The target is a glutaredoxin from Pseudomonadota.

Target sequence: MSRSVLDQSCIHPSAVSSVGGGYQETLNEVQQALAENSIVVVGMAQNPFCRKARQQLQKSGHSFCDLSYGSYFSQWHRRLAIKLWSGWPSLPMVFVNGVLIGGANELQALASSGELDTLLSDKK

Starting binder sequence: GKEEAARNALYMMIEMAQDYVLLKKYLGSKETPEELMEKLRKMLKKMAGDNKEVIELMRKMLENVPKEVDPEVKELVKKVIEEELEKLN

Predicted structure:
């Protein structure tokens, strides 16, 4: 099952650069990272939950791709475009084997239960 | 410390309000200001709790945010901070 995303033809041209300014480029970057990496964190600078997710993955010893899109005063449109695409309303977004598992709290739960290791052992 | 807690709380509230302004302006979102303010109140409580000193630092920091922050964003966040400080008196 796949989640619906708003088609680009349904976005007014004046909004494209604000919501999708780099909309295709930004989403292509994320999707390529998902294809090339077992774990991808999409986040931003200076966000405590993004820091928490990164630290948890570093502690686990698993390699991951860290995509960071600005800080609180820059790149709002890129972060919003990613949120609209994924349906997850905040950062970080953590993907395991291309599957969005949630944010920092969800990652912590999977890591603590041992499920993270299991997911990474099950080839997808 | 308290300065970091205030900064984190404030900046997360600004991010939420900026998303609201962008969605309203460019996608015609029907979210009301009241609905946004309730989200902001929950974020404030989550990040700063009832710590009046942290919330007062947030108010002070808000006056010095970069001019790139939309005035509507600043006003919405200010209203929530002022409300919470009034409740703690």
């Amino acid at each position: 099952m796949s989640r619906s995303v708003l088609d680009q033809s349904c976005i007014h041209p004046s909004a494209v650069s604000s919501v999708g300014g780099g909309y295709q480029e930004t989403l292509n970057e994320v999707q390529q990272a998902l294809a090339e990496n077992s774990i991808v964190v999409v986040g931003m600078a200076q966000n405590p939950f993004c820091r928490k997710a990164r630290q948890q993955l570093q502690k686990s010893g698993h390699s991951f791709c860290d995509l960071s899109y600005g800080s609180y005063f820059s790149q709002w449109h890129r972060r919003l475009a990613i949120k609209l695409w994924s349906g997850w309303p905040s950062l970080p977004m953590v993907f395991v084997n291309g599957v969005l598992i949630g944010g920092a709290n969800e990652l912590q739960a999977l890591a603590s239960s041992g499920e993270l290791d299991t997911l990474l052992s099950d080839k997808k | 410390g308290k300065e970091e807690a205030a900064r984190n709380a404030l900046y997360m509230m600004i991010e939420m309000a900026q998303d609201y302004v962008l969605l309203k302006k460019y996608l015609g979102s029907k979210e009301t200001p009241e609905e946004l303010m309730e989200k902001l109140r929950k974020m404030l409580k989550k990040m700063a709790g009832d710590n009046k000193e942290v919330i007062e630092l947030m108010r002070k920091m808000l006056e010095n945010v970069p001019k790139e922050v939309d005035p509507e964003v600043k006003e919405l966040v200010k209203k929530v901070i002022e409300e919470e400080l009034e409740k703690l008196n």

All structures and binding effects described here were predicted by computation, and none was measured.

The first variant combined E15W and Y26L in the binder's first helix, and predicted binding was far weaker than for the starting design, the initial reference. E15 had formed salt bridges with target R79 and K83, hydrogen-bonded to W76 and rested against Y72, while Y26 had touched target A15 and S18. No reliable bound arrangement emerged. Losing the charge pairs is a plausible cause, although the two mutations were not separated.

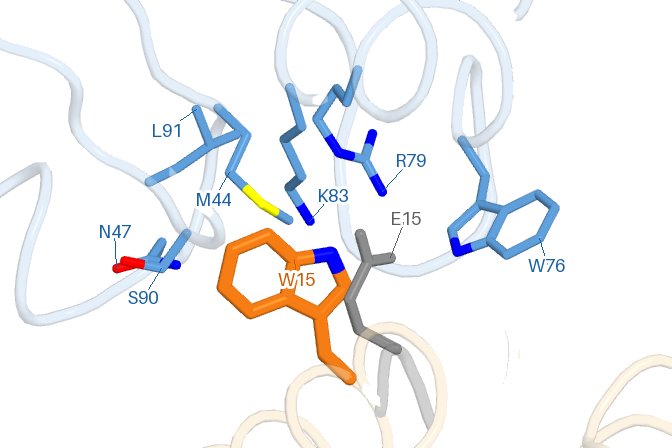
E15W is shown near target W76, R79 and K83, with the old side chain gray, the new one orange and target residues blue. Throughout, dashed lines are the polar contacts of just the one model drawn; the text counts only contacts that most of the models share.

With Y11R, the modelled interface deteriorated. The binder's tyrosine had lain against target Y72 and F73, whereas arginine reached Q46 and Y72 but missed F73. The M12 contact with target Y72 and the E15 hydrogen bond to W76 also disappeared. A ring probably suits this aromatic patch better than a flexible, charged chain.

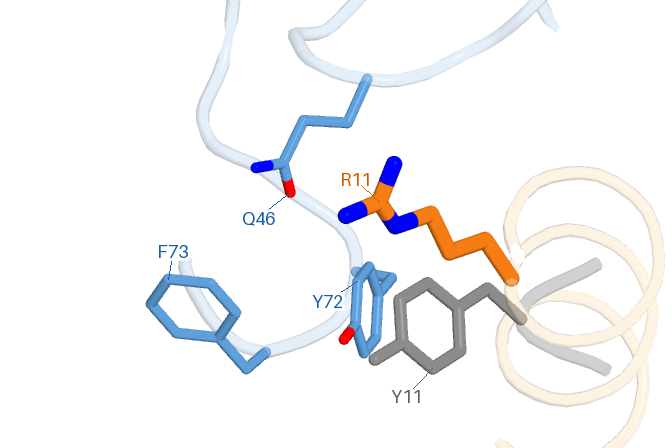
Y11R is shown with target Q46, Y72 and F73.

N8M lowered predicted affinity. Both asparagine and methionine sat against target P48, so the contacts do not explain why the longer, less polar side chain fared worse.

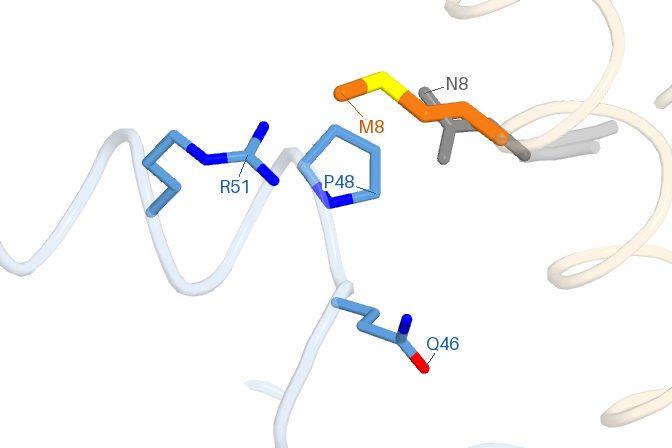
N8M is shown beside target Q46, P48 and R51.

Pairing A5Q with M12I left predicted binding essentially unchanged, and neither was kept. Binder position 5 made no lasting contact with the target as either residue. Isoleucine at position 12 covered the same hydrophobic patch as methionine, formed by target P48, F49 and Y72.

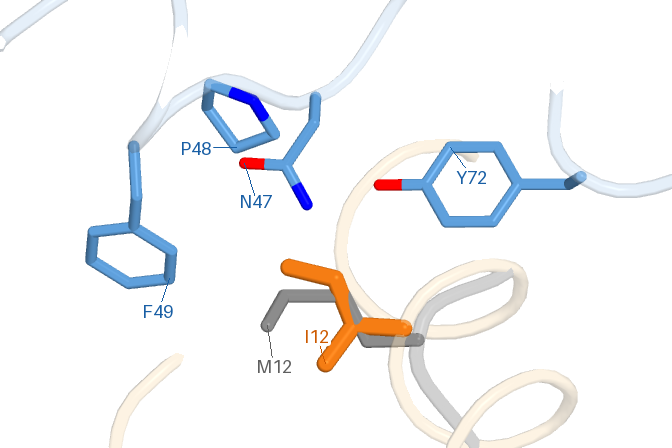
M12I is shown among target N47, P48, F49 and Y72.

The predicted effect of E15Y was strongly negative, and the variant had no dependable placement on the target. This time the binder's glutamate was the only residue changed. Tyrosine can form hydrogen bonds, but it is bulky and neutral, which suggests that target R79 and K83 call for a compact acidic partner.

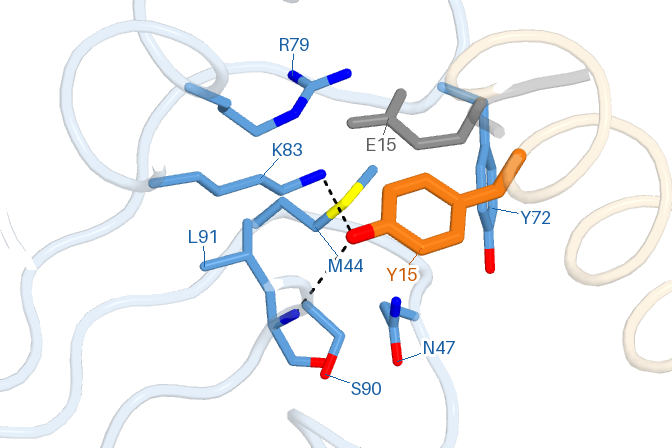
E15Y is shown near target Y72, R79 and K83.

Y26F made little difference to predicted affinity and was not adopted. Without its hydroxyl, the ring still met target S18 but no longer A15. Elsewhere, binder V65 gained a contact with target F73, and M12 lost one with P48. The hydroxyl appeared dispensable.

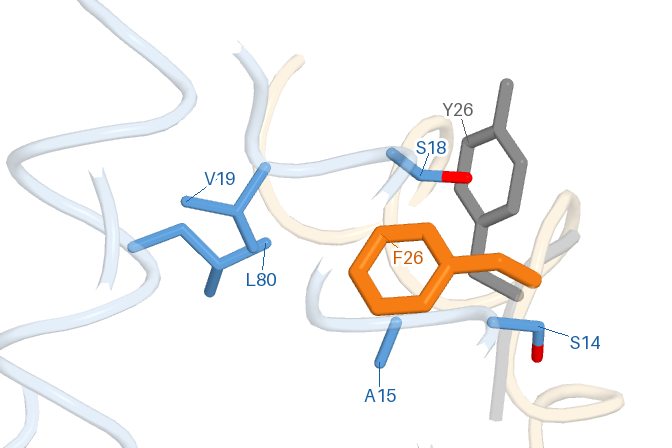
Y26F is shown with target A15, S18 and V19.

The L22I variant was predicted to bind about as tightly as the reference, which stayed in place. Leucine had touched only target L80, and isoleucine added V19 and W76. However, binder E15 lost its contact with Y72 and its hydrogen bond to W76, and binder L23 parted from L80. The gains and losses may have cancelled.

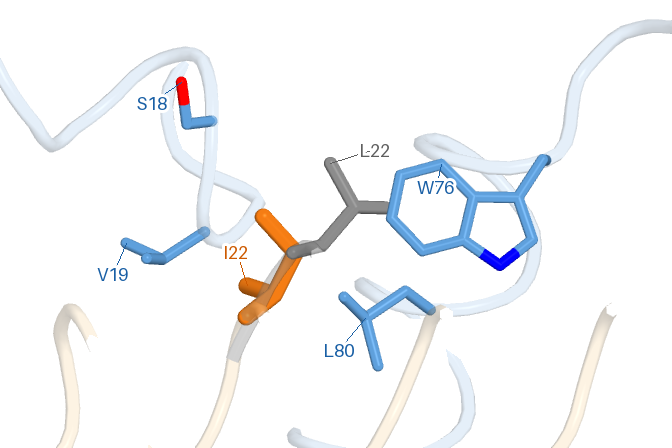
L22I is shown with target V19, W76 and L80.

With L22E and V65I together, the modelled interface improved, and this variant became the reference. Glutamate kept position 22 against target L80. In a binder loop, I65 reached target F73, which valine had not steadily touched, and binder I14 joined it there. The same E15 and L23 contacts were lost as with L22I. Fuller hydrophobic cover of F73 may have outweighed those losses, but neither mutation can be credited alone.

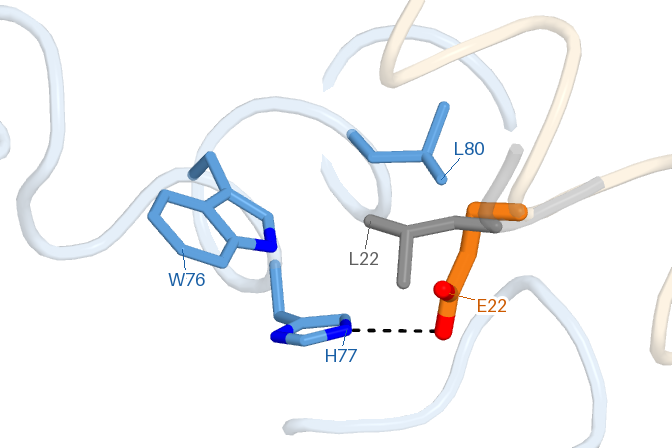
L22E is shown beside target W76, H77 and L80.

Predicted binding was far weaker with E15R and D19N, and no credible complex was obtained. In the reference, E15 paired with target R79 and K83, while D19 paired with K83 and touched L80. The mutations removed both negative charges and set a positive one opposite these basic residues. Repulsion may have contributed, though the neutral E15Y suggested that replacing the glutamate was already costly.

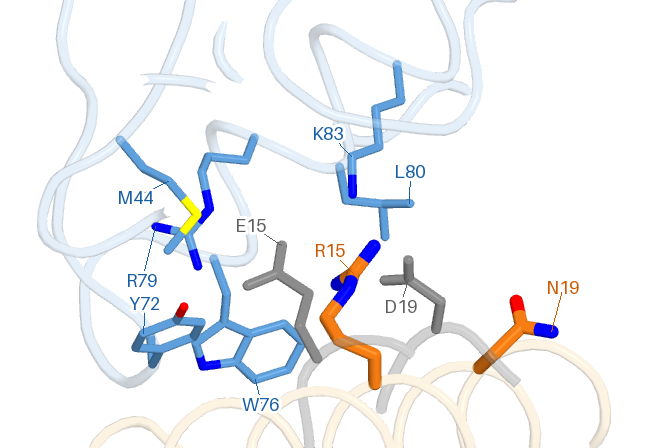
E15R and D19N are shown with target R79, L80 and K83.

E4M with M12L had no clear predicted effect, so both were set aside. Binder E4 had only grazed target R51, and methionine found no stable partner there. Leucine at position 12 retained target F49 and Y72 but not P48, so the patch seemed to tolerate a different aliphatic shape.

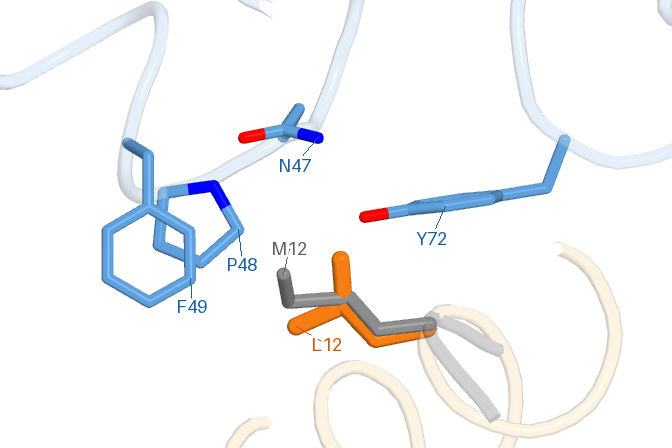
M12L is shown among target N47, P48, F49 and Y72.

The V69A variant was predicted to bind more weakly. From its loop in the binder, valine had leaned on target F73, whereas alanine made no lasting contact. Removing two methyl groups probably left the side chain too short to help bury that ring.

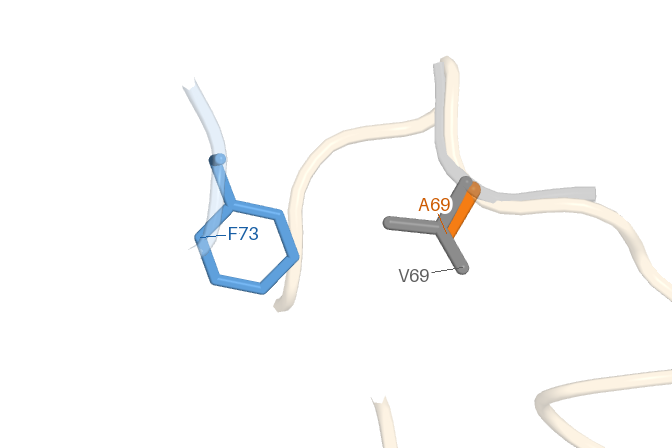
V69A is shown with target F73.

K46L, in the binder's second helix, left predicted affinity about level and was not retained. Lysine had lain against target F49, presumably through the hydrocarbon part of its long chain, while leucine only brushed the ring. Greater hydrophobicity apparently offered little without the reach to use it.

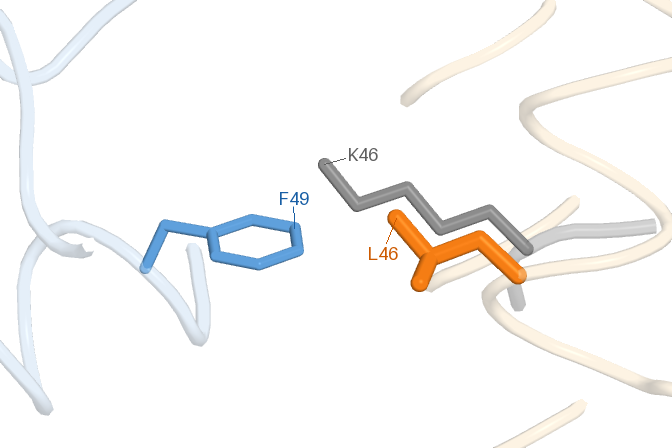
K46L is shown with target F49.

M12I, now on its own, gave stronger predicted binding and was carried into the reference. Isoleucine touched target P48, F49 and Y72 just as methionine had, and binder L23 regained its contact with L80. A stiffer, branched side chain may have seated the helix better. The same mutation had been neutral alongside A5Q in the starting design, so its benefit may depend on the rest of the sequence.

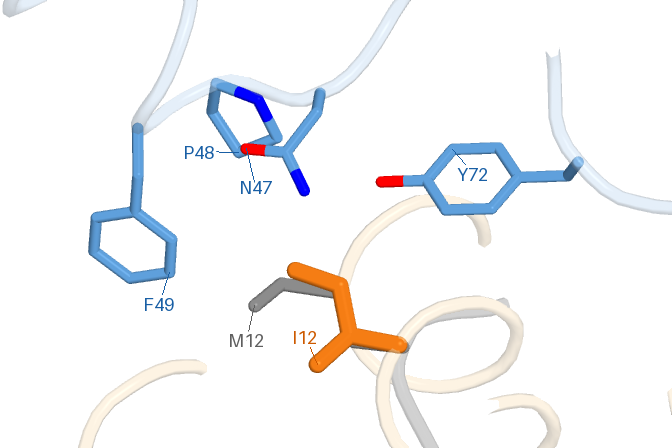
M12I is shown with target N47, P48, F49 and Y72.

Combining N8V and Q18G made predicted affinity far lower, with no trustworthy binding geometry. Binder N8 had rested on target P48, and Q18 on W76. Glycine removes the side chain that met W76, and both glycine and valine are rather poor helix formers. Lost contact or a less stable first helix could be responsible, through either mutation or both.

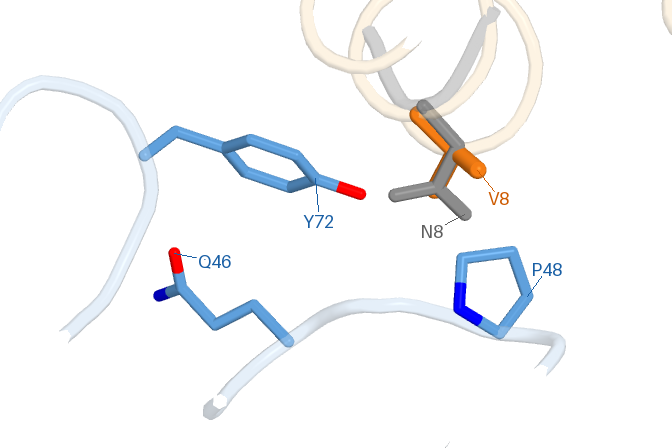
N8V is shown near target Q46, P48 and Y72, with the variant laid onto the earlier design's pose.

The modelled interface deteriorated sharply with I14P and L23I, and the binder's position became uncertain. I14 had touched target F73, while L23 had lain against L80 and L84. Proline within a helix lacks the backbone NH needed for hydrogen bonding and tends to cause a kink. That makes it the likelier cause, although the change in branching at position 23 was not tested alone.

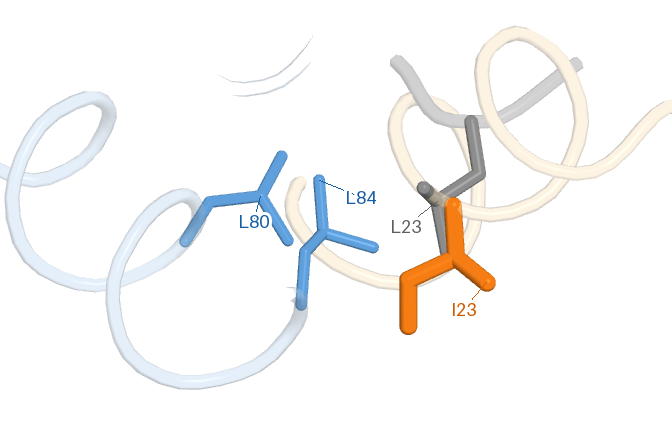
L23I is shown near target L80 and L84, with the variant laid onto the earlier design's pose.

Q18R had a positive predicted effect and entered the reference. Like glutamine, arginine lay against target W76, but it also hydrogen-bonded to the backbone of Y72, and binder E15 recovered its contact with Y72. The longer side chain brought a positive charge close to target R79, a likely cost that the added interactions seem to have outweighed.

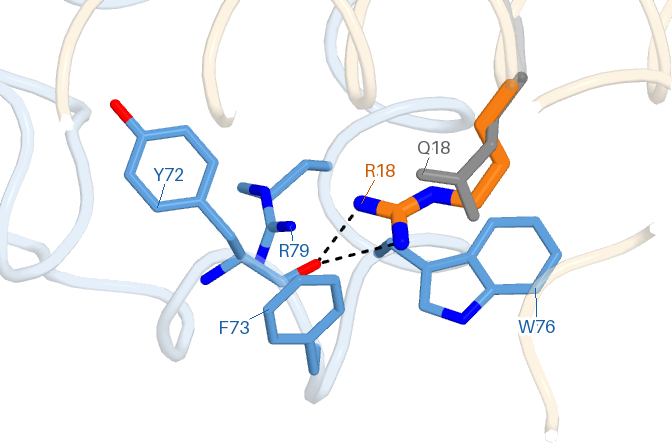
Q18R is shown with target Y72, F73, W76 and R79.

This variant, carrying M12I, Q18R, L22E and V65I, was the best overall. It was predicted to bind far more tightly than the starting design, through a confidently modelled interface.

Final binder sequence: GKEEAARNALYIMIEMARDYVELKKYLGSKETPEELMEKLRKMLKKMAGDNKEVIELMRKMLENIPKEVDPEVKELVKKVIEEELEKLN

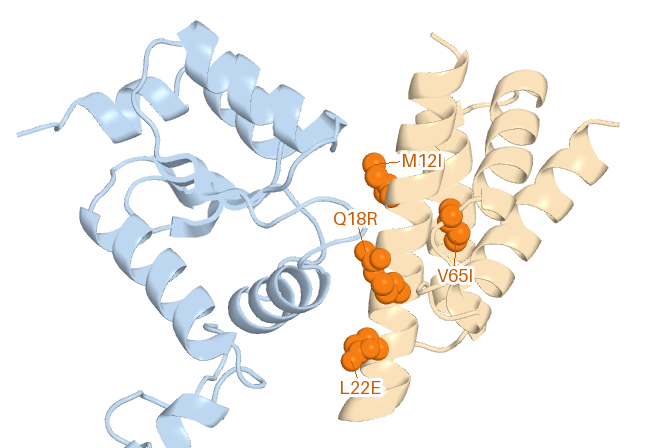
The whole final complex is shown with the target pale blue, the binder pale orange and the side chains that differ from the start as orange spheres.

Overall, the predictions favored a binder whose first helix matched both the charged and the nonpolar parts of this surface. Target R79 and K83 called for glutamate at binder position 15, accompanied by aspartate at 19. Target Y72 and F73 suited an aromatic residue at 11, with I14, P66 and V69 also covering F73. The patch of target P48, F49 and Y72 took an aliphatic residue at 12, preferably isoleucine in the later background, with binder N8 on P48 and K46 and M47 on F49.

Arginine was favored at 18, where it could span target W76 and the Y72 backbone. Binder L23 covered target L80 and L84, and in the final model E22 lay against W76 and hydrogen-bonded to H77. E22 and I65 were favored only as a pair, and I65 no longer made steady contact in that model.

The predictions argued against replacing the acid at 15, putting arginine at 11 or methionine at 8, and shortening the side chain at 69. Proline and glycine in the first helix also looked best avoided, although each was tested only alongside another mutation.